Reading the interface of a minibinder against an HPr protein

The target is an HPr family phosphocarrier protein from Lentisphaerota: MENLPADSKLSTDVFVHNDHGLHLRCASDIANIAMQFNAVVKLSKGRHSVNAKSMLEILTLSAAPGARLTLSAKGNDAQQALDAISAIFQKFNSDQPKR

The starting design is a 78-residue minibinder: NEEEEEEEINRIILAIVDRLLQENMPYFDEDWDENLERLKAEAKAEVRKDYRHRSPKVVDKMLRMVDAHFDFVRKFYP

Computed backbone of the complex, before any changes:
């Protein structure tokens, strides 16, 4: 038995599989999508948590290929935000031009 | 005090640079270095205009922080 917050906070793990890590384009894509939601969206690497609506803050994670990040959202559209941003991370894995 | 001022100006500079990048990156073409130099100059101009009432030492620190933010950004070219 437990108390849940009045505002739902949802989280999931995402992984940086692309060869270049979270570069400028990746950070911009994440931030632009996150801004479409009312939820507060955070991206965390270990104890370093940043606002996912800020591409500069996302870059400060300095997430290398293979990094595990925690994506979290709180608000009335939190699940939708998580789904949309998780899809960006999966798209990064296949995003490289056919070399 | 200096710690509070440092945190405040860092928030200000981060907000300026973040806004400029998000507003302009969709229109970047192949010349990312040139586009970033243009935005860096624009951020500095904004600081000089909007914070001209701060001491010269504070404004100079803010301008150096703009440089540092753009140096950091260059590490993450696509």
């Amino acid at each position: 038995m437990e108390n849940l917050p009045a505002d739902s906070k949802l989280s999931t793990d995402v992984f940086v599989h692309n060869d270049h890590g979270l570069h400028l384009r990746c950070a911009s894509d994440i931030a632009n999508i996150a801004m479409q939601f009312n939820a507060v969206v955070k991206l965390s690497k270990g104890r370093h948590s940043v606002n996912a609506k800020s591409m500069l803050e996302i870059l400060t994670l300095s997430a290398a290929p293979g990094a595990r990040l925690t994506l979290s959202a709180k608000g009335n559209d939190a699940q939708q935000a998580l789904d949309a941003i998780s899809a960006i991370f999966q798209k990064f894995n296949s995003d490289q031009p056919k070399r | 005090n200096e710690e509070e001022e440092e945190e405040e100006i860092n928030r200000i500079i981060l907000a300026i640079v973040d806004r400029l990048l998000q507003e302009n990156m969709p229109y970047f073409d192949e010349d990312w270095d040139e586009n970033l130099e243009r935005l860096k100059a624009e951020a500095k101009a904004e600081v000089r205009k909007d914070y001209r009432h701060r001491s010269p030492k504070v404004v100079d620190k803010m301008l150096r922080m703009v440089d540092a933010h753009f140096d950091f950004v260059r590490k993450f070219y696509p």

The target site combines helical residues, notably hydrophobic L24, M55, L56 and L59, with loop residues such as H23, K53 and S54. The binder meets it with its first and third helices, W32 of helix 2 and a C-terminal loop. All structures and binding outcomes here are computed predictions, not laboratory measurements.

Each variant is built from and compared with the best design so far, called the reference. Residues belong to the binder unless marked as the target's.

1. L21 in helix 1 rests against target M55 and L56. Does L21Y improve binding, or is it a liability? Result: It is a predicted liability, and the starting design remains the reference. The variant has no reliable placement on the target. Tyrosine may be too bulky or polar for this hydrophobic spot.

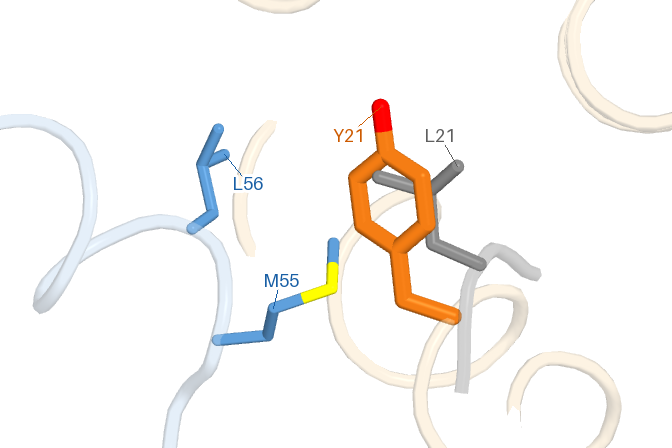
L21Y beside target M55 and L56, with the old side chain gray, the new one orange and target residues blue. In every panel, a dashed line is a polar contact in that particular model; the text counts only contacts that most of the models share.

2. L14 in helix 1 grazes target L56, while D18 hydrogen-bonds to target S54 and the M55 and L56 backbone. Loop residue F76 contacts target H23, L24 and L59. True or false: L14F, D18I and F76G strengthen binding. Result: False; predicted binding is far weaker, and the bound position is uncertain. Isoleucine's side chain cannot hydrogen-bond and glycine offers nothing to pack, so either could contribute.

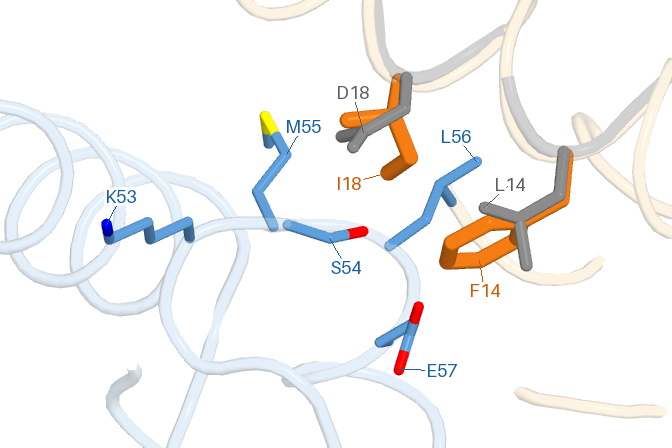
D18I and L14F near target S54, L56 and E57, with the variant laid onto the earlier pose.

3. Q22 in helix 1 hydrogen-bonds to the target K53 backbone and touches target M55. Is the interaction likely to be reinforced by Q22I? Result: No, likely left as is, so the reference stays. I22 loses the bond but lies against target N32 and M55, perhaps an even trade.

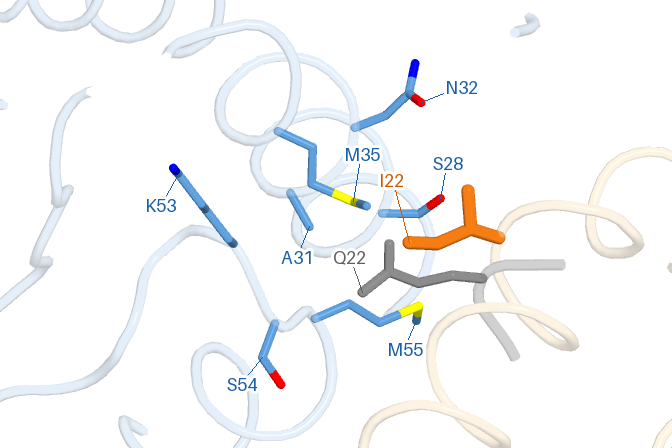
Q22I near target N32, K53 and M55.

4. F72 in helix 3 covers target L59 and T60, F76 spans target H23, L24 and L59, and L14 skims target L56. Do L14I, F72E and F76Q help or hurt? Result: They are predicted to hurt. I14 settles on target L56, but E72 has no lasting contact and Q76 keeps only target L59. Polar side chains probably suit this leucine-rich surface poorly.

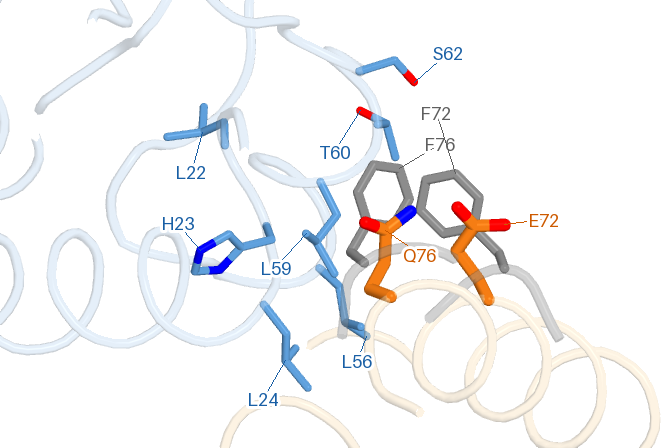
F76Q and F72E near target L24, L59 and T60.

5. D18 bonds to target S54 and the adjoining backbone, F76 lies on target H23, L24 and L59, and terminal P78 hardly reaches the target. True or false: D18E, F76H and P78I strengthen binding. Result: False; modelled binding weakens. E18 keeps the bond to target S54 but not those to the backbone. H76 loses its packing on target L24, while I78 finds target H20. Either loss could explain the decline.

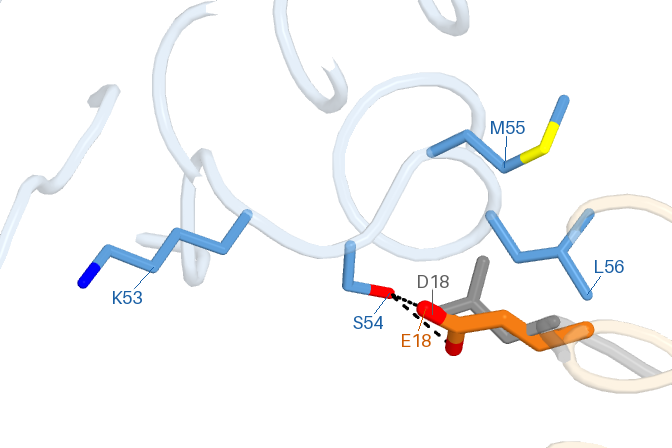
D18E near target S54, M55 and L56.

6. P78 only brushes target H23, L24 and R25. Is P78K likely to reinforce the interaction? Result: No, it is likely left about the same, and the change is dropped. K78 finds no steady partner, and the proline probably contributed little.

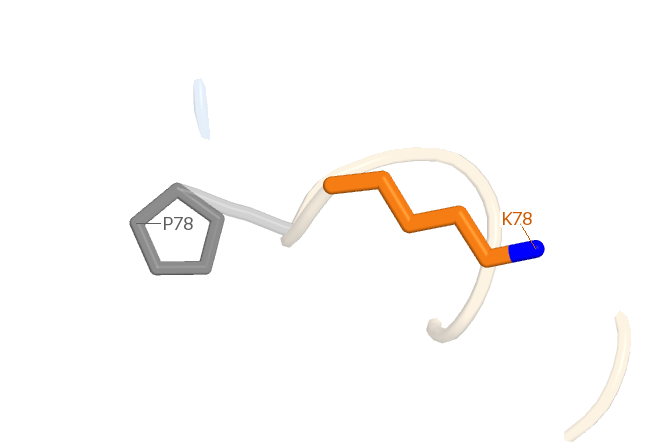
P78K, with the old binder laid onto the new pose and no target residue close enough to draw.

7. D18 engages target S54 through L56, while F72 and F76 together cover target H23, L24, L59 and T60. Are D18E, F72L and F76V an improvement or a liability? Result: A predicted liability. E18 bonds to the target backbone but not to target S54. L72 and V76 touch only target L59, suggesting that smaller hydrophobic groups cannot cover what the rings do.

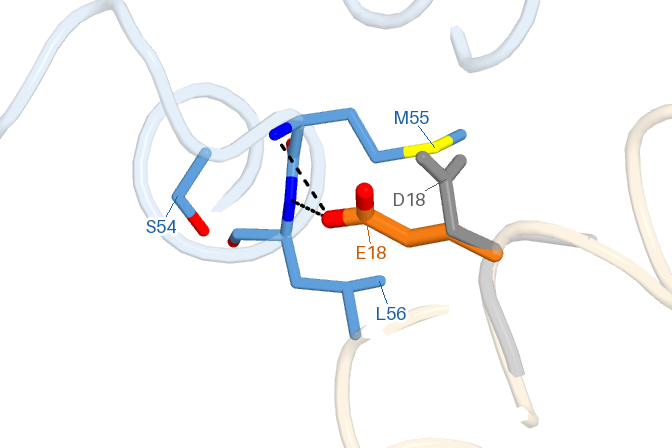
D18E near target S54, M55 and L56, with the old binder laid onto the new pose.

8. D18 hydrogen-bonds to target S54 and the M55 and L56 backbone. True or false: D18E alone strengthens binding. Result: True, predicted binding improves, and this becomes the reference. E18 keeps those bonds and also packs against target M55, and Q22 now bonds to target S28, though some packing elsewhere is lost. The longer acid may fit this helix start better, where backbone NH groups welcome a carboxylate. The earlier declines with D18E therefore probably came from the accompanying changes.

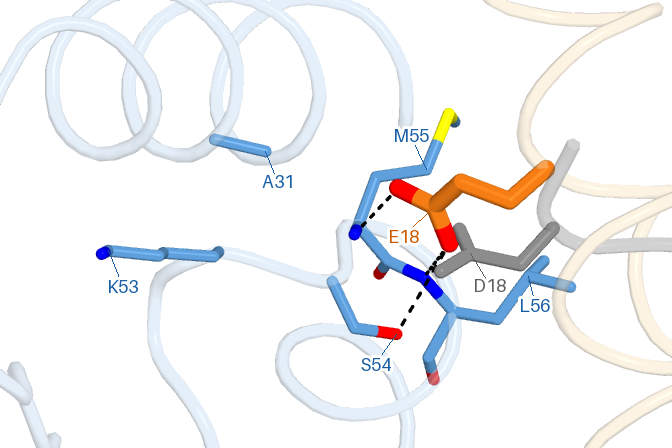
D18E beside target S54, M55 and L56.

9. F76 now bridges target L24 and L59. Is the interaction likely to be reinforced by F76V? Result: No, likely undermined. V76 reaches only target L59; valine is hydrophobic but apparently too short to span the leucines.

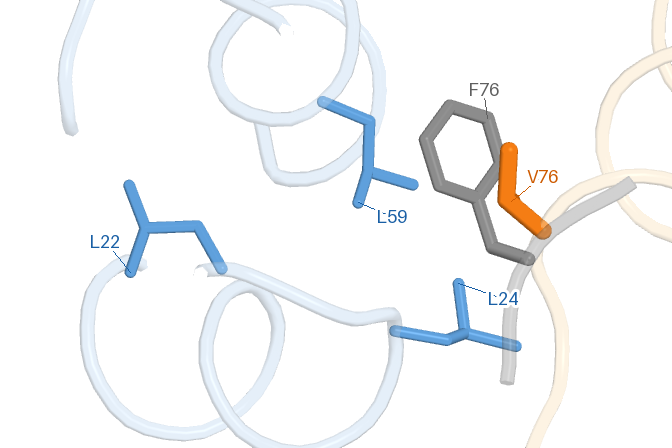
F76V near target L24 and L59.

10. L14 now rests on target L56, which H69 in helix 3 only grazes, and P78 skims target H23 through R25. Do L14M, H69W and P78V improve binding or impair it? Result: They improve predicted binding, and all enter the reference. M14 and W69 lie against target L56, V78 meets target H20 and H23, and F76 regains a backbone hydrogen bond to target L24. Fuller hydrophobic coverage may be responsible, but no single change can be credited.

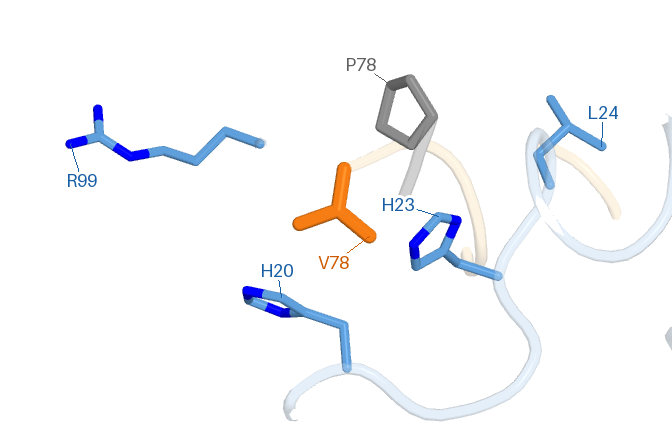
P78V near target H20, H23 and L24.

11. M14 and V17 in helix 1 both touch target L56, and E18 engages target S54 through L56. True or false: M14N, V17Y and E18D strengthen binding. Result: False; computed binding is much weaker. All still touch target L56, and D18 retains the hydrogen bonds, losing only the packing on target M55. The contacts do not explain so large a drop.

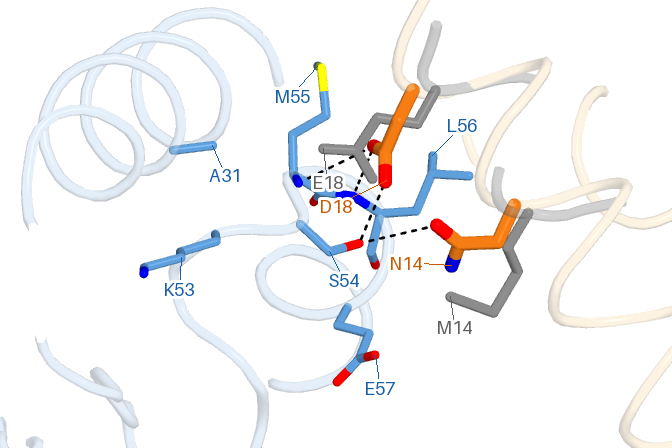
E18D and M14N near target S54, M55, L56 and E57.

12. Q22 now hydrogen-bonds to target S28 and N32. M25 in helix 1 contacts target L24, R25, S28 and M55, and loop residue Y77 grazes target L24. Are Q22T, M25V and Y77W likely to reinforce the interaction? Result: No, likely to undermine it. T22 loses the bonds, V25 no longer reaches target M55, and W77 stays marginal. The shorter helix 1 side chains probably lack reach.

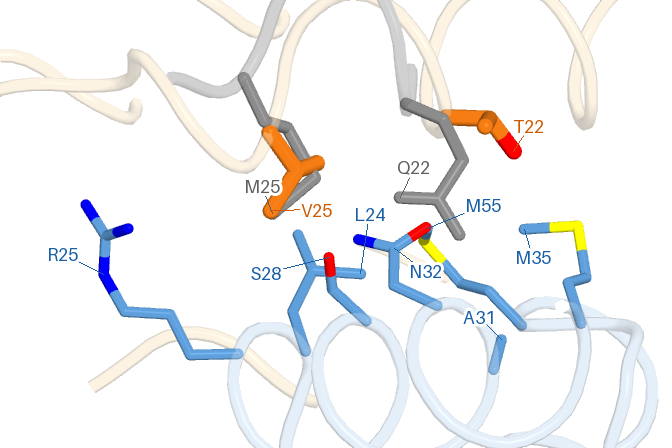
M25V and Q22T near target L24, S28, N32 and M55.

13. E18 bonds to target S54, M25 lies between target L24 and M55, and F76 covers target H23, L24 and L59. Do E18W, M25D and F76I help or hurt? Result: They are predicted to hurt badly, and no dependable complex emerges. Losing the carboxylate, placing a charge among hydrophobic residues and removing the ring are all plausible causes.

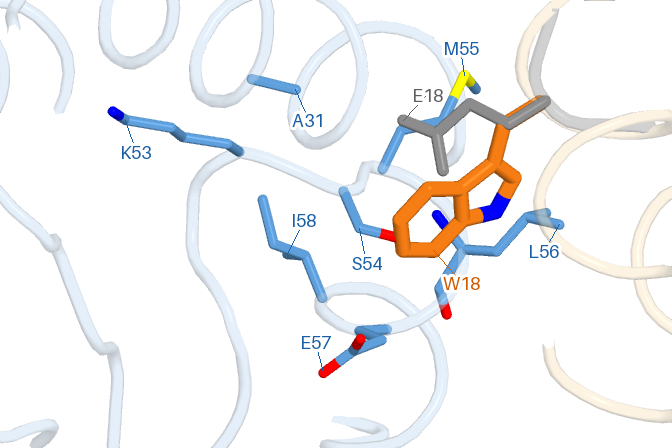
E18W near target S54, M55 and L56, with the variant laid onto the earlier pose.

14. E18, M25 and F76 hold those same contacts in the reference. True or false: E18H, M25Y and F76L strengthen binding. Result: False; predicted binding falls sharply, again without a trustworthy placement. Histidine is probably a poor substitute for the acid, though its effect cannot be separated from the others.

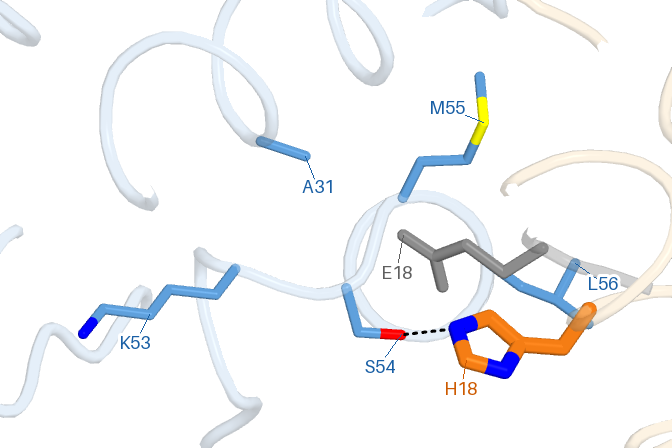
E18H near target S54, M55 and L56.

15. E18 bonds to target S54 and nearby backbone, L21 touches target M55, and F72 covers target L59 and T60. Is the interaction likely to be reinforced by E18D, L21I and F72L? Result: No, likely weakened. I21 keeps its contact, but D18 loses its bonds to target S54 and L56, and L72 loses target T60. Even conservative shortening seems costly here.

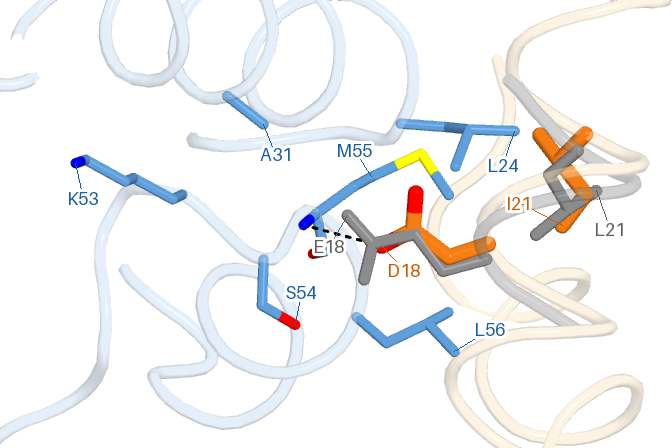
E18D and L21I near target S54, M55 and L56.

16. W32 lies against target L24 and R25, W69 against target L56, and F76 against target H23, L24 and L59. Are W32M, W69Y and F76T an improvement or a liability? Result: A large predicted liability. Y69 keeps its partner, but M32 makes only glancing contact and T76 retains just target L59. Uncovering target L24 is a plausible cause.

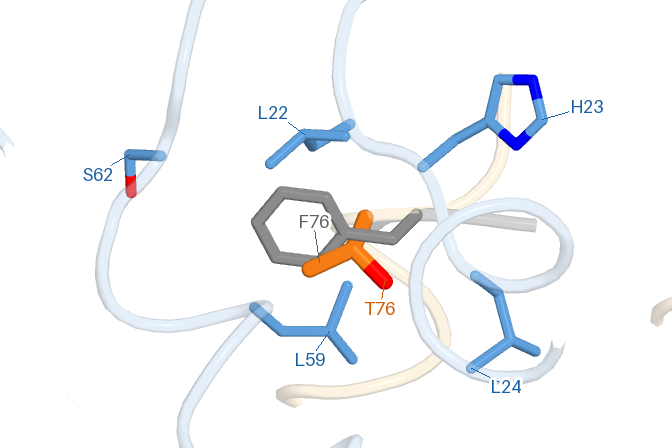
F76T near target H23, L24 and L59.

17. M25 nestles among target L24, R25, S28 and M55. True or false: M25Y alone strengthens binding. Result: False; modelled binding gets weaker. Y25 touches only target R25, which W32 no longer contacts. A rigid ring probably cannot follow this surface as flexible methionine does.

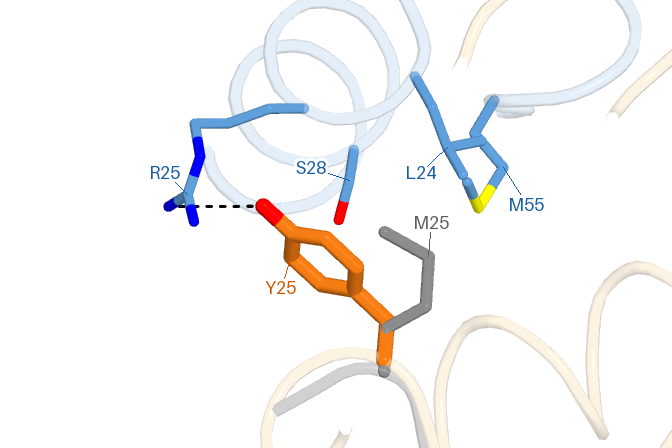
M25Y near target L24, R25, S28 and M55.

18. F28 in helix 1 and A68 in helix 3 have no steady target contact, and Y77 grazes target L24. Are F28L, A68G and Y77P likely to reinforce the interaction? Result: Yes, likely reinforced, and all join the reference. L28 skims target L24 and G68 remains out of contact. P77 rests on target H23 and takes over F76's backbone bond to target L24. V78 adds backbone bonds to target H23 and R25, and W32 shifts from target R25 to R99. Proline may hold the tail in a favorable shape, though its effect is not isolated.

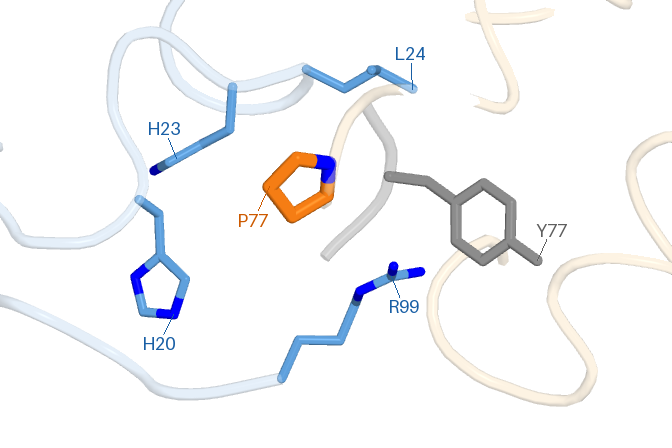
Y77P near target H20, H23 and L24.

19. E18 bonds to target S54 and the M55 backbone, Q22 bonds to target S28 and N32, and V73 in helix 3 touches target L24. Do E18R, Q22M and V73I improve binding or impair it? Result: They greatly impair predicted binding. I73 additionally reaches target L56, but R18 and M22 pack without hydrogen bonding. A positive charge at this helix start is a likely contributor.

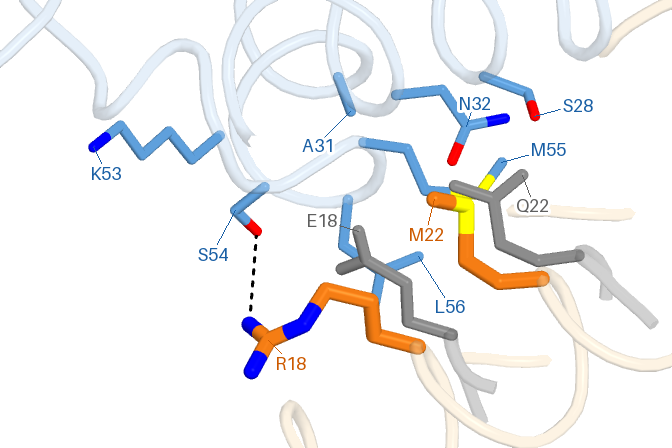
E18R and Q22M near target S28, N32, S54 and M55.

The best design is variant 18, which carries L14M, D18E, F28L, A68G, H69W, Y77P and P78V. It has a confidently modelled interface and is predicted to bind far better than the starting design: NEEEEEEEINRIIMAIVERLLQENMPYLDEDWDENLERLKAEAKAEVRKDYRHRSPKVVDKMLRMVDGWFDFVRKFPV

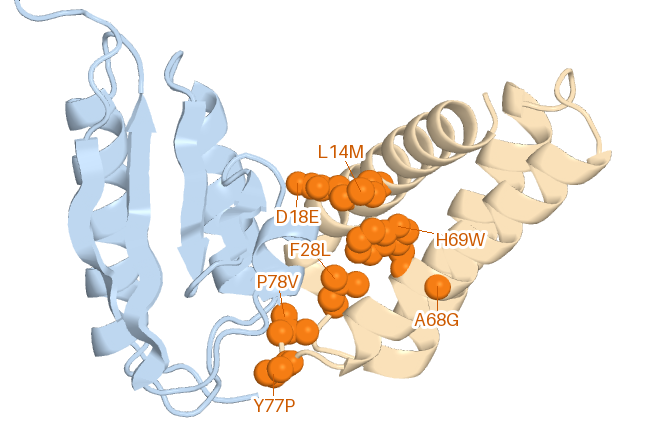
The final complex, with the target pale blue, the binder pale orange and side chains that differ from the start as orange spheres.

The predictions favor an acidic anchor surrounded by hydrophobic packing. Position 18 prefers glutamate, bonding to target S54 and the neighboring backbone. Leucine at 21 and flexible methionine at 25 cover target M55, while M14, V17 and W69 gather around target L56. W32 and V73 cover target L24, and phenylalanines at 72 and 76 lie on target L59. Q22 bonds to target S28 and N32, although isoleucine is tolerated there in the starting design. A tail with P77 and V78 offers backbone hydrogen bonds to target H23 through R25.

The predictions argue against tyrosine at 21 or 25 and valine at 76, each tested alone. Less certainly, since the evidence comes from combined changes, they also disfavor removing the acid at 18, shortening 25, and placing smaller or polar side chains at 72 or 76.